# An antibody Fv against SlyX, replacement by replacement

We start with an antibody Fv that sits across two helical stretches, and the loop between them, in the SlyX protein from Rhodobacterales.

Here is the target: MPKYNETFELSVEDVDLIETALRQTKSELAGQMVEQDEVDEEVDQSVRQIHDLLGRLHNQKVFYRPHQQPYIGG

And here is the starting design: VH: EVKLVESGGGLVQPGGSLRLSCATSGFTFKTSAMAWVRQPPGKALEWLAFIRHKSRGYTTDYSASVKGRFTISRDNSQSILYLQMNTLRAEDSATYYCARVLEVAMMFRYWGQGTLVTVSA VL: QVLMTQTPLSLPVSLGDQASISCRSSQSLVDDAGDTYLEWYLQKPGQSPKLLIYKVSNRLSGVPDRFSGSGSGTDFTLKISRVEAEDLGVYYCFQGTHLPYTFGGGTKLEIK

Backbone model:
């Protein structure tokens, strides 16, 4: 199995881009359920996971202090 | 065809109790969140209660005006939504609507026709 | 509690005119994930409310394109580009961002 870094260093601009992509994906999946007028449980779970991640990214971005988060990778 | 039909409204004395039912058909009830909304005659809409479906743990939320007095519940085998109303007051007089909620957008997509509750001596 | 203030209370129009209805909230309707659960409903006389717009600006399928929603944060607007007789009734804004969920007081769209 390949080794993976367990921590990542991202700029605020990188997080903004990630948030934008996540919001677009969430909007597409939510719109799918609105258009079909049904709850697909797998899609609903994905939308919930994205929603929670967006909240965490926003909270970490707002309270981020530059250079206090150690880079642990390689 | 999506159909929601409220029943159980009527005249009741202050302090009394009443149970409203909302019979549903035409959509998958088990995976739908549901709500109750009321409208006093000639006044604005007021959200009362919300109940989620199984994958969200059937959790409920209430407006402050009814919390502790009203209980939202569901019978998934019969596709029926309930509102148990206890300790009724004159200000609870209204038309009561049930609504199917699409939680991903927090929207009330389908509404019943309403059932009238009148609380008076 | 989020107070939802609609203006005007009554909006007399001539058929074919543009109508504009304002809804303002006492606090931001943007949640931690960046979603804004602001909706518009129309209640025609003697009928149950009907959803028109969800998440500020998304028209529900089947709603005519003369309806448009806009706004952000605490200030929201519903516009009707060419009012038709079937558009008459009471419009409600609704917020589903913050418990307890709340409706606006309503705006009656009526013929001059």
């Amino acid at each position: 199995m390949p080794k993976y870094n367990e921590t990542f260093e991202l700029s605020v601009e990188d997080v903004d881009l990630i948030e934008t992509a996540l919001r677009q994906t969430k909007s597409e999946l939510a719109g799918q359920m609105v258009e079909q007028d049904e709850v697909d449980e797998e899609v609903d779970q994905s939308v919930r996971q994205i929603h929670d991640l967006l909240g965490r990214l926003h909270n970490q971005k707002v309270f981020y202090r530059p250079h206090q988060q150690p880079y642990i990778g390689g | 065809e999506v159909k929601l039909v409220e029943s159980g409204g009527g005249l009741v004395q202050p302090g009394g109790s009443l149970r409203l039912s909302c019979a549903t058909s035409g959509f998958t009830f088990k995976t739908s969140a549901m709500a109750w909304v009321r409208q006093p005659p000639g006044k604005a809409l007021e959200w009362l209660a919300f109940i989620r479906h199984k994958s969200r743990g059937y959790t409920t939320d209430y407006s402050a005006s009814v919390k502790g007095r009203f209980t939202i519940s569901r019978d998934n085998s019969q596709s029926i939504l309930y509102l148990q109303m206890n300790t009724l007051r004159a200000e609870d007089s209204a038309t009561y609507y049930c609504a199917r909620v699409l939680e991903v957008a927090m929207m009330f997509r389908y509404w019943g026709q309403g059932t009238l509750v009148t609380v008076s001596a | 509690q989020v107070l939802m203030t609609q203006t005007p209370l009554s909006l007399p129009v001539s058929l074919g005119d543009q109508a504009s209805i304002s809804c303002r909230s006492s606090q931001s309707l943007v949640d931690d994930a960046g979603d804004t659960y602001l909706e518009w409903y129309l209640q025609k006389p003697g009928q149950s409310p009907k959803l028109l717009i969800y998440k500020v600006s998304n028209r529900l399928s089947g709603v005519p394109d003369r309806f448009s929603g806009s706004g952000s944060g605490t200030d929201f607007t519903l516009k009707i580009s060419r009012v038709e007789a079937e558009d008459l009734g009471v419009y409600y804004c609704f917020q589903g961002t913050h418990l307890p969920y709340t409706f606006g007081g309503g705006t009656k769209l009526e013929i001059k």

Every structure and binding effect we discuss is computed, and none is measured. Binder residues carry the label VH or VL, and unlabelled residues belong to SlyX. Numbering runs sequentially along each chain, without an antibody scheme.

CDR-H3 occupies the middle of the site. VH V104 rests against A30, M33 and V47, while VH L102, VH M107 and the framework residue VL Y54 gather around V34. On one side, VH R100 and VH Y110 hold D37 in the target's loop. On the other, CDR-L1 meets K26, H51 and L54. Each trial builds on the best design so far, which we call the reference.

## Trial 1: VH T31→L, VH R100→L, VH V104→G

The mutant with VH T31→L, VH R100→L and VH V104→G is predicted to bind SlyX far less avidly than the reference. The old side chains touch E41, D37 and the hydrophobic patch around M33, respectively. The mutant cannot be placed reliably, so we have no new contacts to read. Glycine may leave that patch uncovered, but the three replacements share the result.

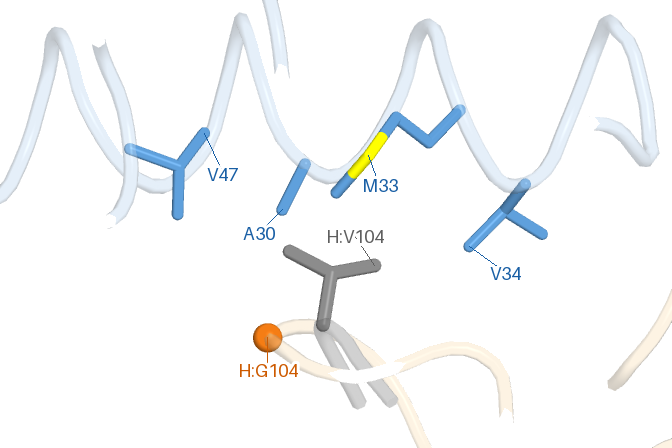
VH V104→G, with the old side chain in gray, the new residue in orange, and target A30, M33, V34 and V47 in blue. Dashes in these pictures mark polar contacts in a single prediction; some don't hold up in repeat predictions, and the text doesn't count them.

## Trial 2: VH R100→N

After VH R100→N, the predicted affinity is about the same. Arginine makes a salt bridge with D37 and a hydrogen bond to its backbone, whereas the shorter asparagine has no lasting contact. Perhaps the charge pair barely repays the cost of shedding water. We keep the arginine.

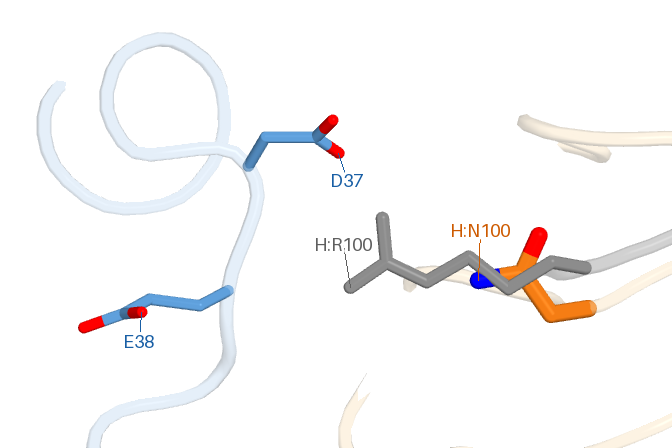
VH R100→N beside target D37 and E38.

## Trial 3: VH A105→S

Our calculations indicate that VH A105→S disfavors complex formation. Alanine at this CDR-H3 position only grazes V34, and serine grazes A30 and V34. Nearby, VH M106 takes over from VH M107 against V34. A plausible reading is that a hydroxyl is poorly served by these nonpolar neighbors.

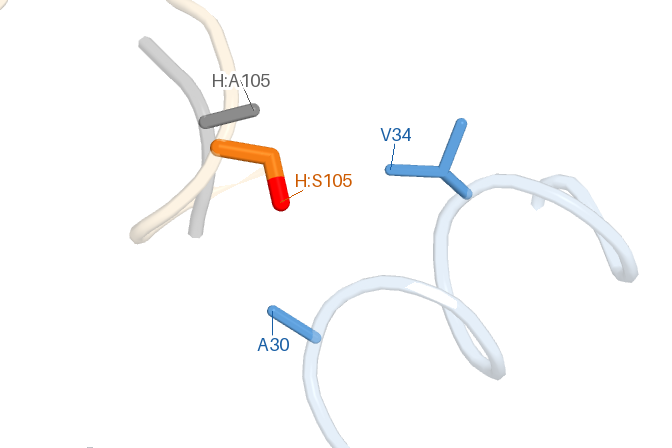
VH A105→S beside target A30 and V34.

## Trial 4: VH A105→V

The VH A105→V mutant is expected to bind more avidly than the reference. Valine settles against V34, which alanine hardly reaches, so added nonpolar bulk seems to suit this spot. VH T28 also gains a hydrogen bond to E38, but it does so with serine too, making that a less likely explanation. We carry the valine forward.

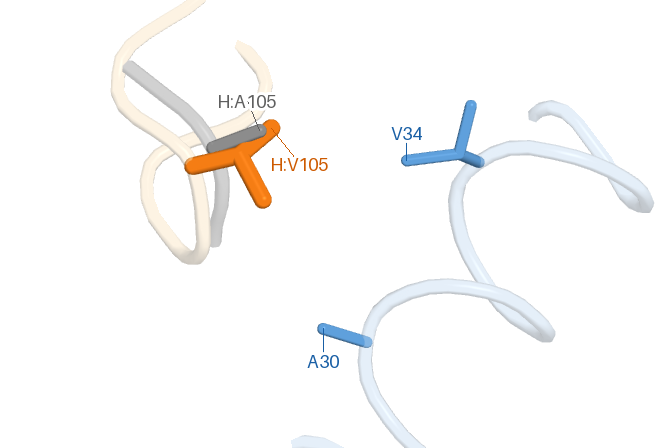
VH A105→V beside target A30 and V34.

## Trial 5: VH T31→K, VH H53→Q, VL A33→V

After VH T31→K, VH H53→Q and VL A33→V, the computed affinity is higher. In CDR-H1, lysine lies against V39 and E41, as threonine does in the reference. In CDR-H2, glutamine skims D44, like histidine, and also R48. In CDR-L1, valine keeps alanine's contacts with H51 and L54, and its backbone adds a hydrogen bond to R23.

Elsewhere, VH L102 reaches M33, while VH V105 eases off V34 and salt bridges to D37 and D44 disappear. We cannot single out one replacement, and all three enter the reference.

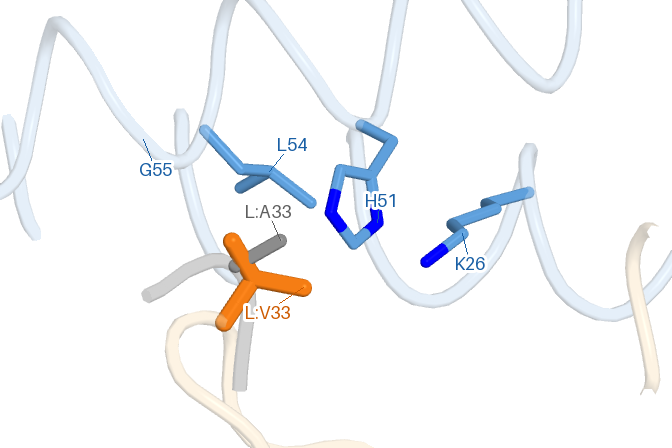
VL A33→V among target K26, H51, L54 and G55.

## Trial 6: VL D35→Q

Our calculations indicate that VL D35→Q works against complex formation. This CDR-L1 aspartate forms a salt bridge with K26, while neutral glutamine merely brushes R23 and K26. Across the interface, VH K31 leaves V39 and E41, and new salt bridges to D37 fail to compensate. The negative charge facing K26 appears to matter.

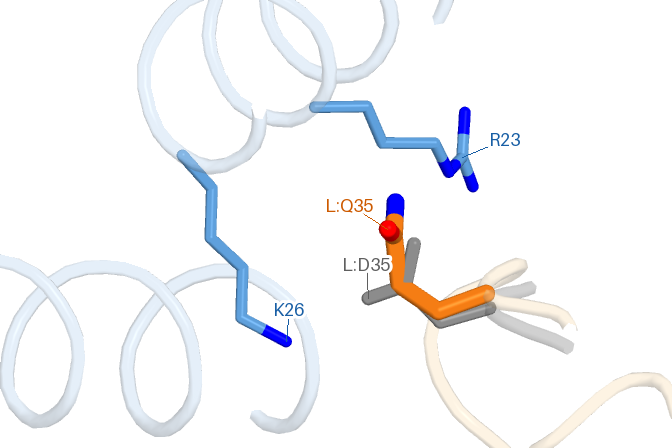
VL D35→Q near target R23 and K26.

## Trial 7: VH K31→V

The VH K31→V mutant is predicted to bind much as the reference does. Both side chains lie against V39 and E41, suggesting that this position needs some bulk more than it needs a charge. Contacts around V34 and D37 rearrange with no net benefit, and lysine stays.

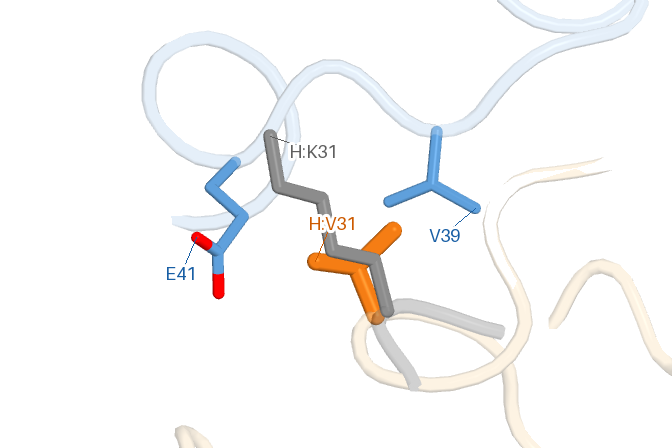
VH K31→V beside target V39 and E41.

## Trial 8: VH K31→G, VH V104→T, VH V105→A

After VH K31→G, VH V104→T and VH V105→A, the modelled affinity is much lower. Glycine gives up E41 and scarcely reaches V39. Threonine keeps valine's contacts with M33 and V47, but brings a hydroxyl into a greasy patch. Alanine loses the light touch on A30 and V34, undoing the replacement favored in trial 4. Each could contribute, in shares we cannot separate.

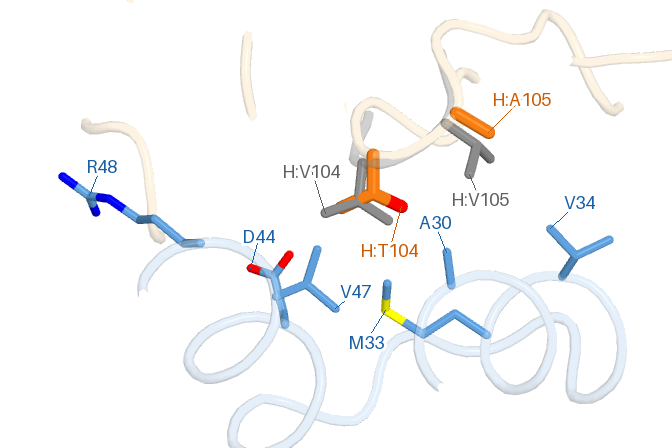
VH V104→T and VH V105→A with target A30, M33, V34 and V47.

## Trial 9: VH R100→T, VL Y54→V

Our calculations indicate that VH R100→T with VL Y54→V disfavors the complex. Threonine loses arginine's hydrogen bond to the D37 backbone, and valine loses tyrosine's contact with V34. Since the arginine proves dispensable in trial 2, we may suspect the missing ring, although this pair does not isolate it.

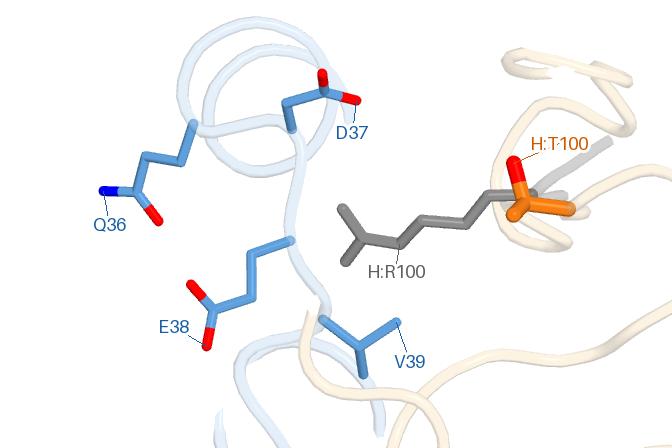
VH R100→T near target Q36, D37, E38 and V39.

## Trial 10: VH R56→W

The VH R56→W mutant is expected to bind less avidly than the reference. This CDR-H2 arginine lies against R48, putting two positive charges close together. Tryptophan keeps the contact and removes the apparent repulsion, so these contacts do not explain the loss.

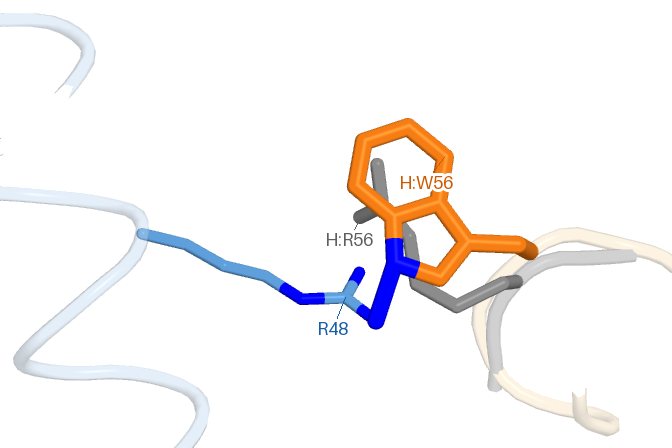
VH R56→W beside target R48.

## Trial 11: VH Q53→E, VH R109→F, VL D31→N

After VH Q53→E, VH R109→F and VL D31→N, the predicted affinity is lower. Glutamate puts a negative charge near D44, where glutamine is neutral. In CDR-H3, phenylalanine loses arginine's hydrogen bond to the V34 backbone and only grazes Q36. In CDR-L1, asparagine gives up a faint contact with H51. Repulsion and the lost hydrogen bond are both reasonable suspects.

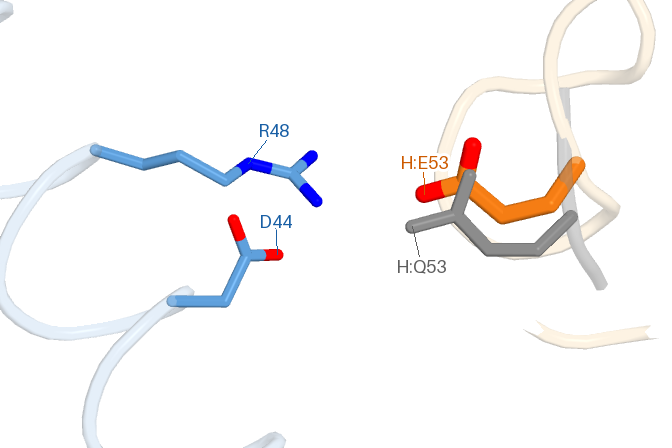
VH Q53→E near target D44 and R48.

## Trial 12: VH S55→R, VH R109→G, VL L60→F

By our calculations, VH S55→R, VH R109→G and VL L60→F together disfavor complex formation. In CDR-H2, arginine turns serine's glancing contact with E41 into a salt bridge. However, glycine drops the hydrogen bond to the V34 backbone, and phenylalanine in CDR-L2 loses leucine's slight contact with V34 and E35. VH T28 also releases E38. An attractive new charge pair evidently does not guarantee a better design.

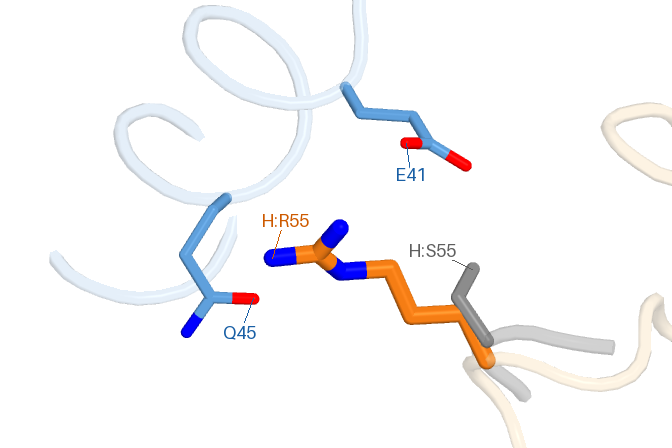
VH S55→R beside target E41 and Q45.

## Trial 13: VH R100→H, VL V33→D

The mutant with VH R100→H and VL V33→D is predicted to bind less avidly than the reference. Histidine loses the hydrogen bond to the D37 backbone. Aspartate keeps valine's contacts and adds a salt bridge with K26, yet it also sets a charge against hydrophobic L54. That may be costly, as may the loss of CDR-H1 contacts with E38 and V39.

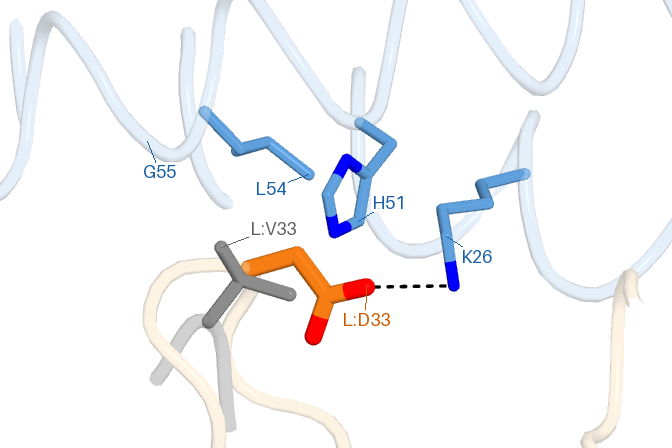
VL V33→D among target K26, H51, L54 and G55.

## Trial 14: VH L102→Y, VH R109→W

After VH L102→Y and VH R109→W, the computed affinity is lower. Tyrosine keeps V34 but exchanges leucine's contact with M33 for hydrogen bonding to D37. Tryptophan lies against V34 and D37, without arginine's bond to the V34 backbone. Extra contact with D37 may be poor compensation for what is lost on the helix.

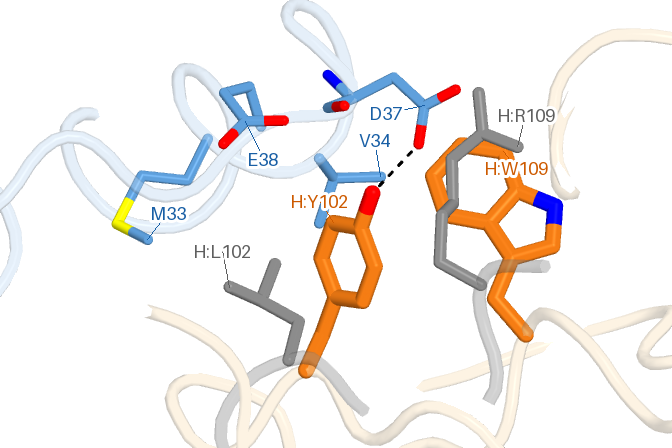
VH L102→Y and VH R109→W with target M33, V34, D37 and E38.

## Trial 15: VH R56→M, VH L102→F, VL K55→R

Our calculations indicate that combining VH R56→M, VH L102→F and VL K55→R disfavors the complex. Methionine still meets R48, and phenylalanine still covers M33 and V34. In CDR-L2, arginine hydrogen-bonds to S27, which lysine hardly reaches. The contacts offer no clear cause, though this is another loss involving VH R56, and another with an aromatic ring replacing VH L102.

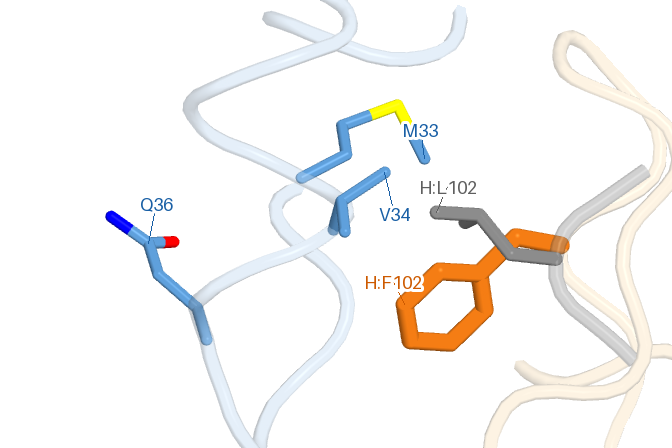
VH L102→F near target M33, V34 and Q36.

## Trial 16: VH K54→R, VH S55→M

The mutant with VH K54→R and VH S55→M is expected to bind more avidly than the reference. Where lysine has no stable partner, arginine forms a salt bridge with E41. Where serine skims E41, methionine lies along both E41 and Q45. Their neighbors join in, with VH Q53 hydrogen-bonding to D44 and VH R56 forming a salt bridge to it. CDR-H2 as a whole seems to fit this acidic helix better, and we carry both replacements forward.

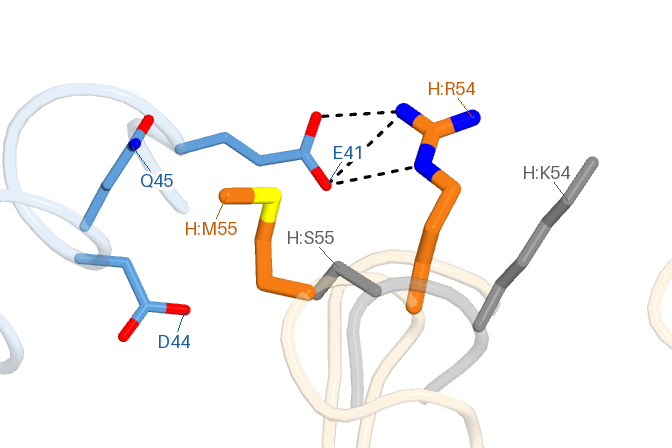
VH K54→R and VH S55→M with target E41, D44 and Q45.

## Trial 17: VL Y54→V

After VL Y54→V alone, the predicted affinity is far lower. The tyrosine rests against V34, and the shorter valine scarcely reaches it. The binder shifts on the target, with VH T28 moving from E38 to E41 and VH R56 pairing with D52. This framework ring probably helps set the orientation of the Fv, which supports our suspicion from trial 9.

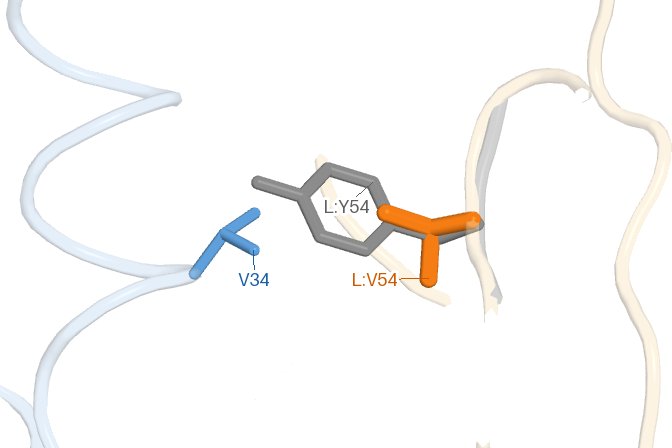
VL Y54→V beside target V34, with the old binder laid onto the new pose.

## Trial 18: VL D32→E

Our calculations indicate that VL D32→E is roughly neutral toward complex formation. This CDR-L1 aspartate only brushes H51, while the longer glutamate makes a hydrogen bond to it. The cost of ordering a more flexible side chain may cancel the gain. The reference stands.

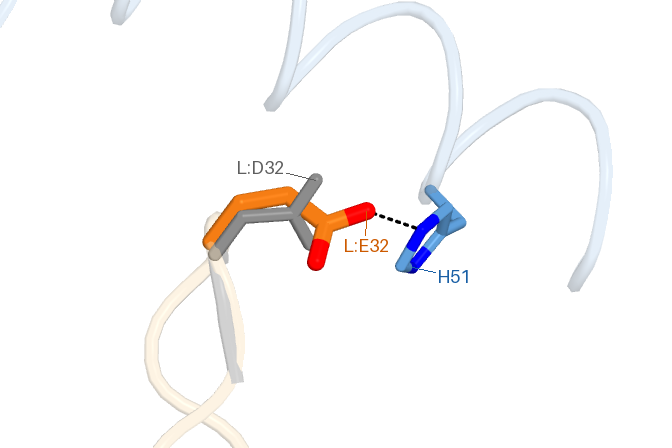
VL D32→E beside target H51.

## The final design and what SlyX asks of a binder

The best design is the one from trial 16: VH: EVKLVESGGGLVQPGGSLRLSCATSGFTFKKSAMAWVRQPPGKALEWLAFIRQRMRGYTTDYSASVKGRFTISRDNSQSILYLQMNTLRAEDSATYYCARVLEVVMMFRYWGQGTLVTVSA VL: QVLMTQTPLSLPVSLGDQASISCRSSQSLVDDVGDTYLEWYLQKPGQSPKLLIYKVSNRLSGVPDRFSGSGSGTDFTLKISRVEAEDLGVYYCFQGTHLPYTFGGGTKLEIK

It carries VH T31→K, VH H53→Q, VH K54→R, VH S55→M, VH A105→V and VL A33→V. It is predicted to bind far better than the starting design, although our confidence in its modelled interface is only moderate.

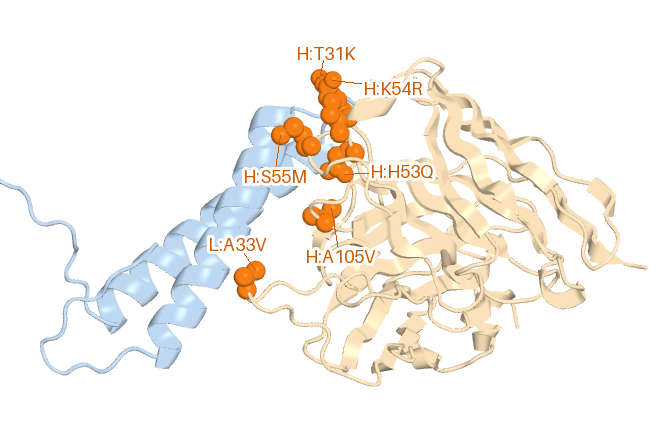
The whole final complex, with the target pale blue, the binder pale orange, and side chains that differ from the start as orange spheres.

So what do the predictions favor? In the middle, they favor nonpolar cover for A30, M33, V34 and V47, supplied by VH L102, VH V104, VH M107 and the ring of VL Y54. At VH 105, valine does better than alanine, and serine does worse.

On the flanks, they favor matching charges with some bulk alongside. VL D35 answers K26, next to VL V33 on H51 and L54. Along the acidic helix, VH R54 and VH M55 succeed as a pair at E41, while VH Q53 and VH R56 engage D44. At VH 31, lysine and valine serve about equally.

The predictions argue against shrinking VL Y54, neutralizing VL D35 or exchanging VH R56 for a hydrophobic residue. More tentatively, because these come only in combinations, they discourage glycine or threonine at VH 104, aromatic rings at VH 102, acids at VH 53 or VL 33, and removing VH R109. Extra polar contacts with D37 or H51 show little benefit, so the predictions favor securing the nonpolar center first.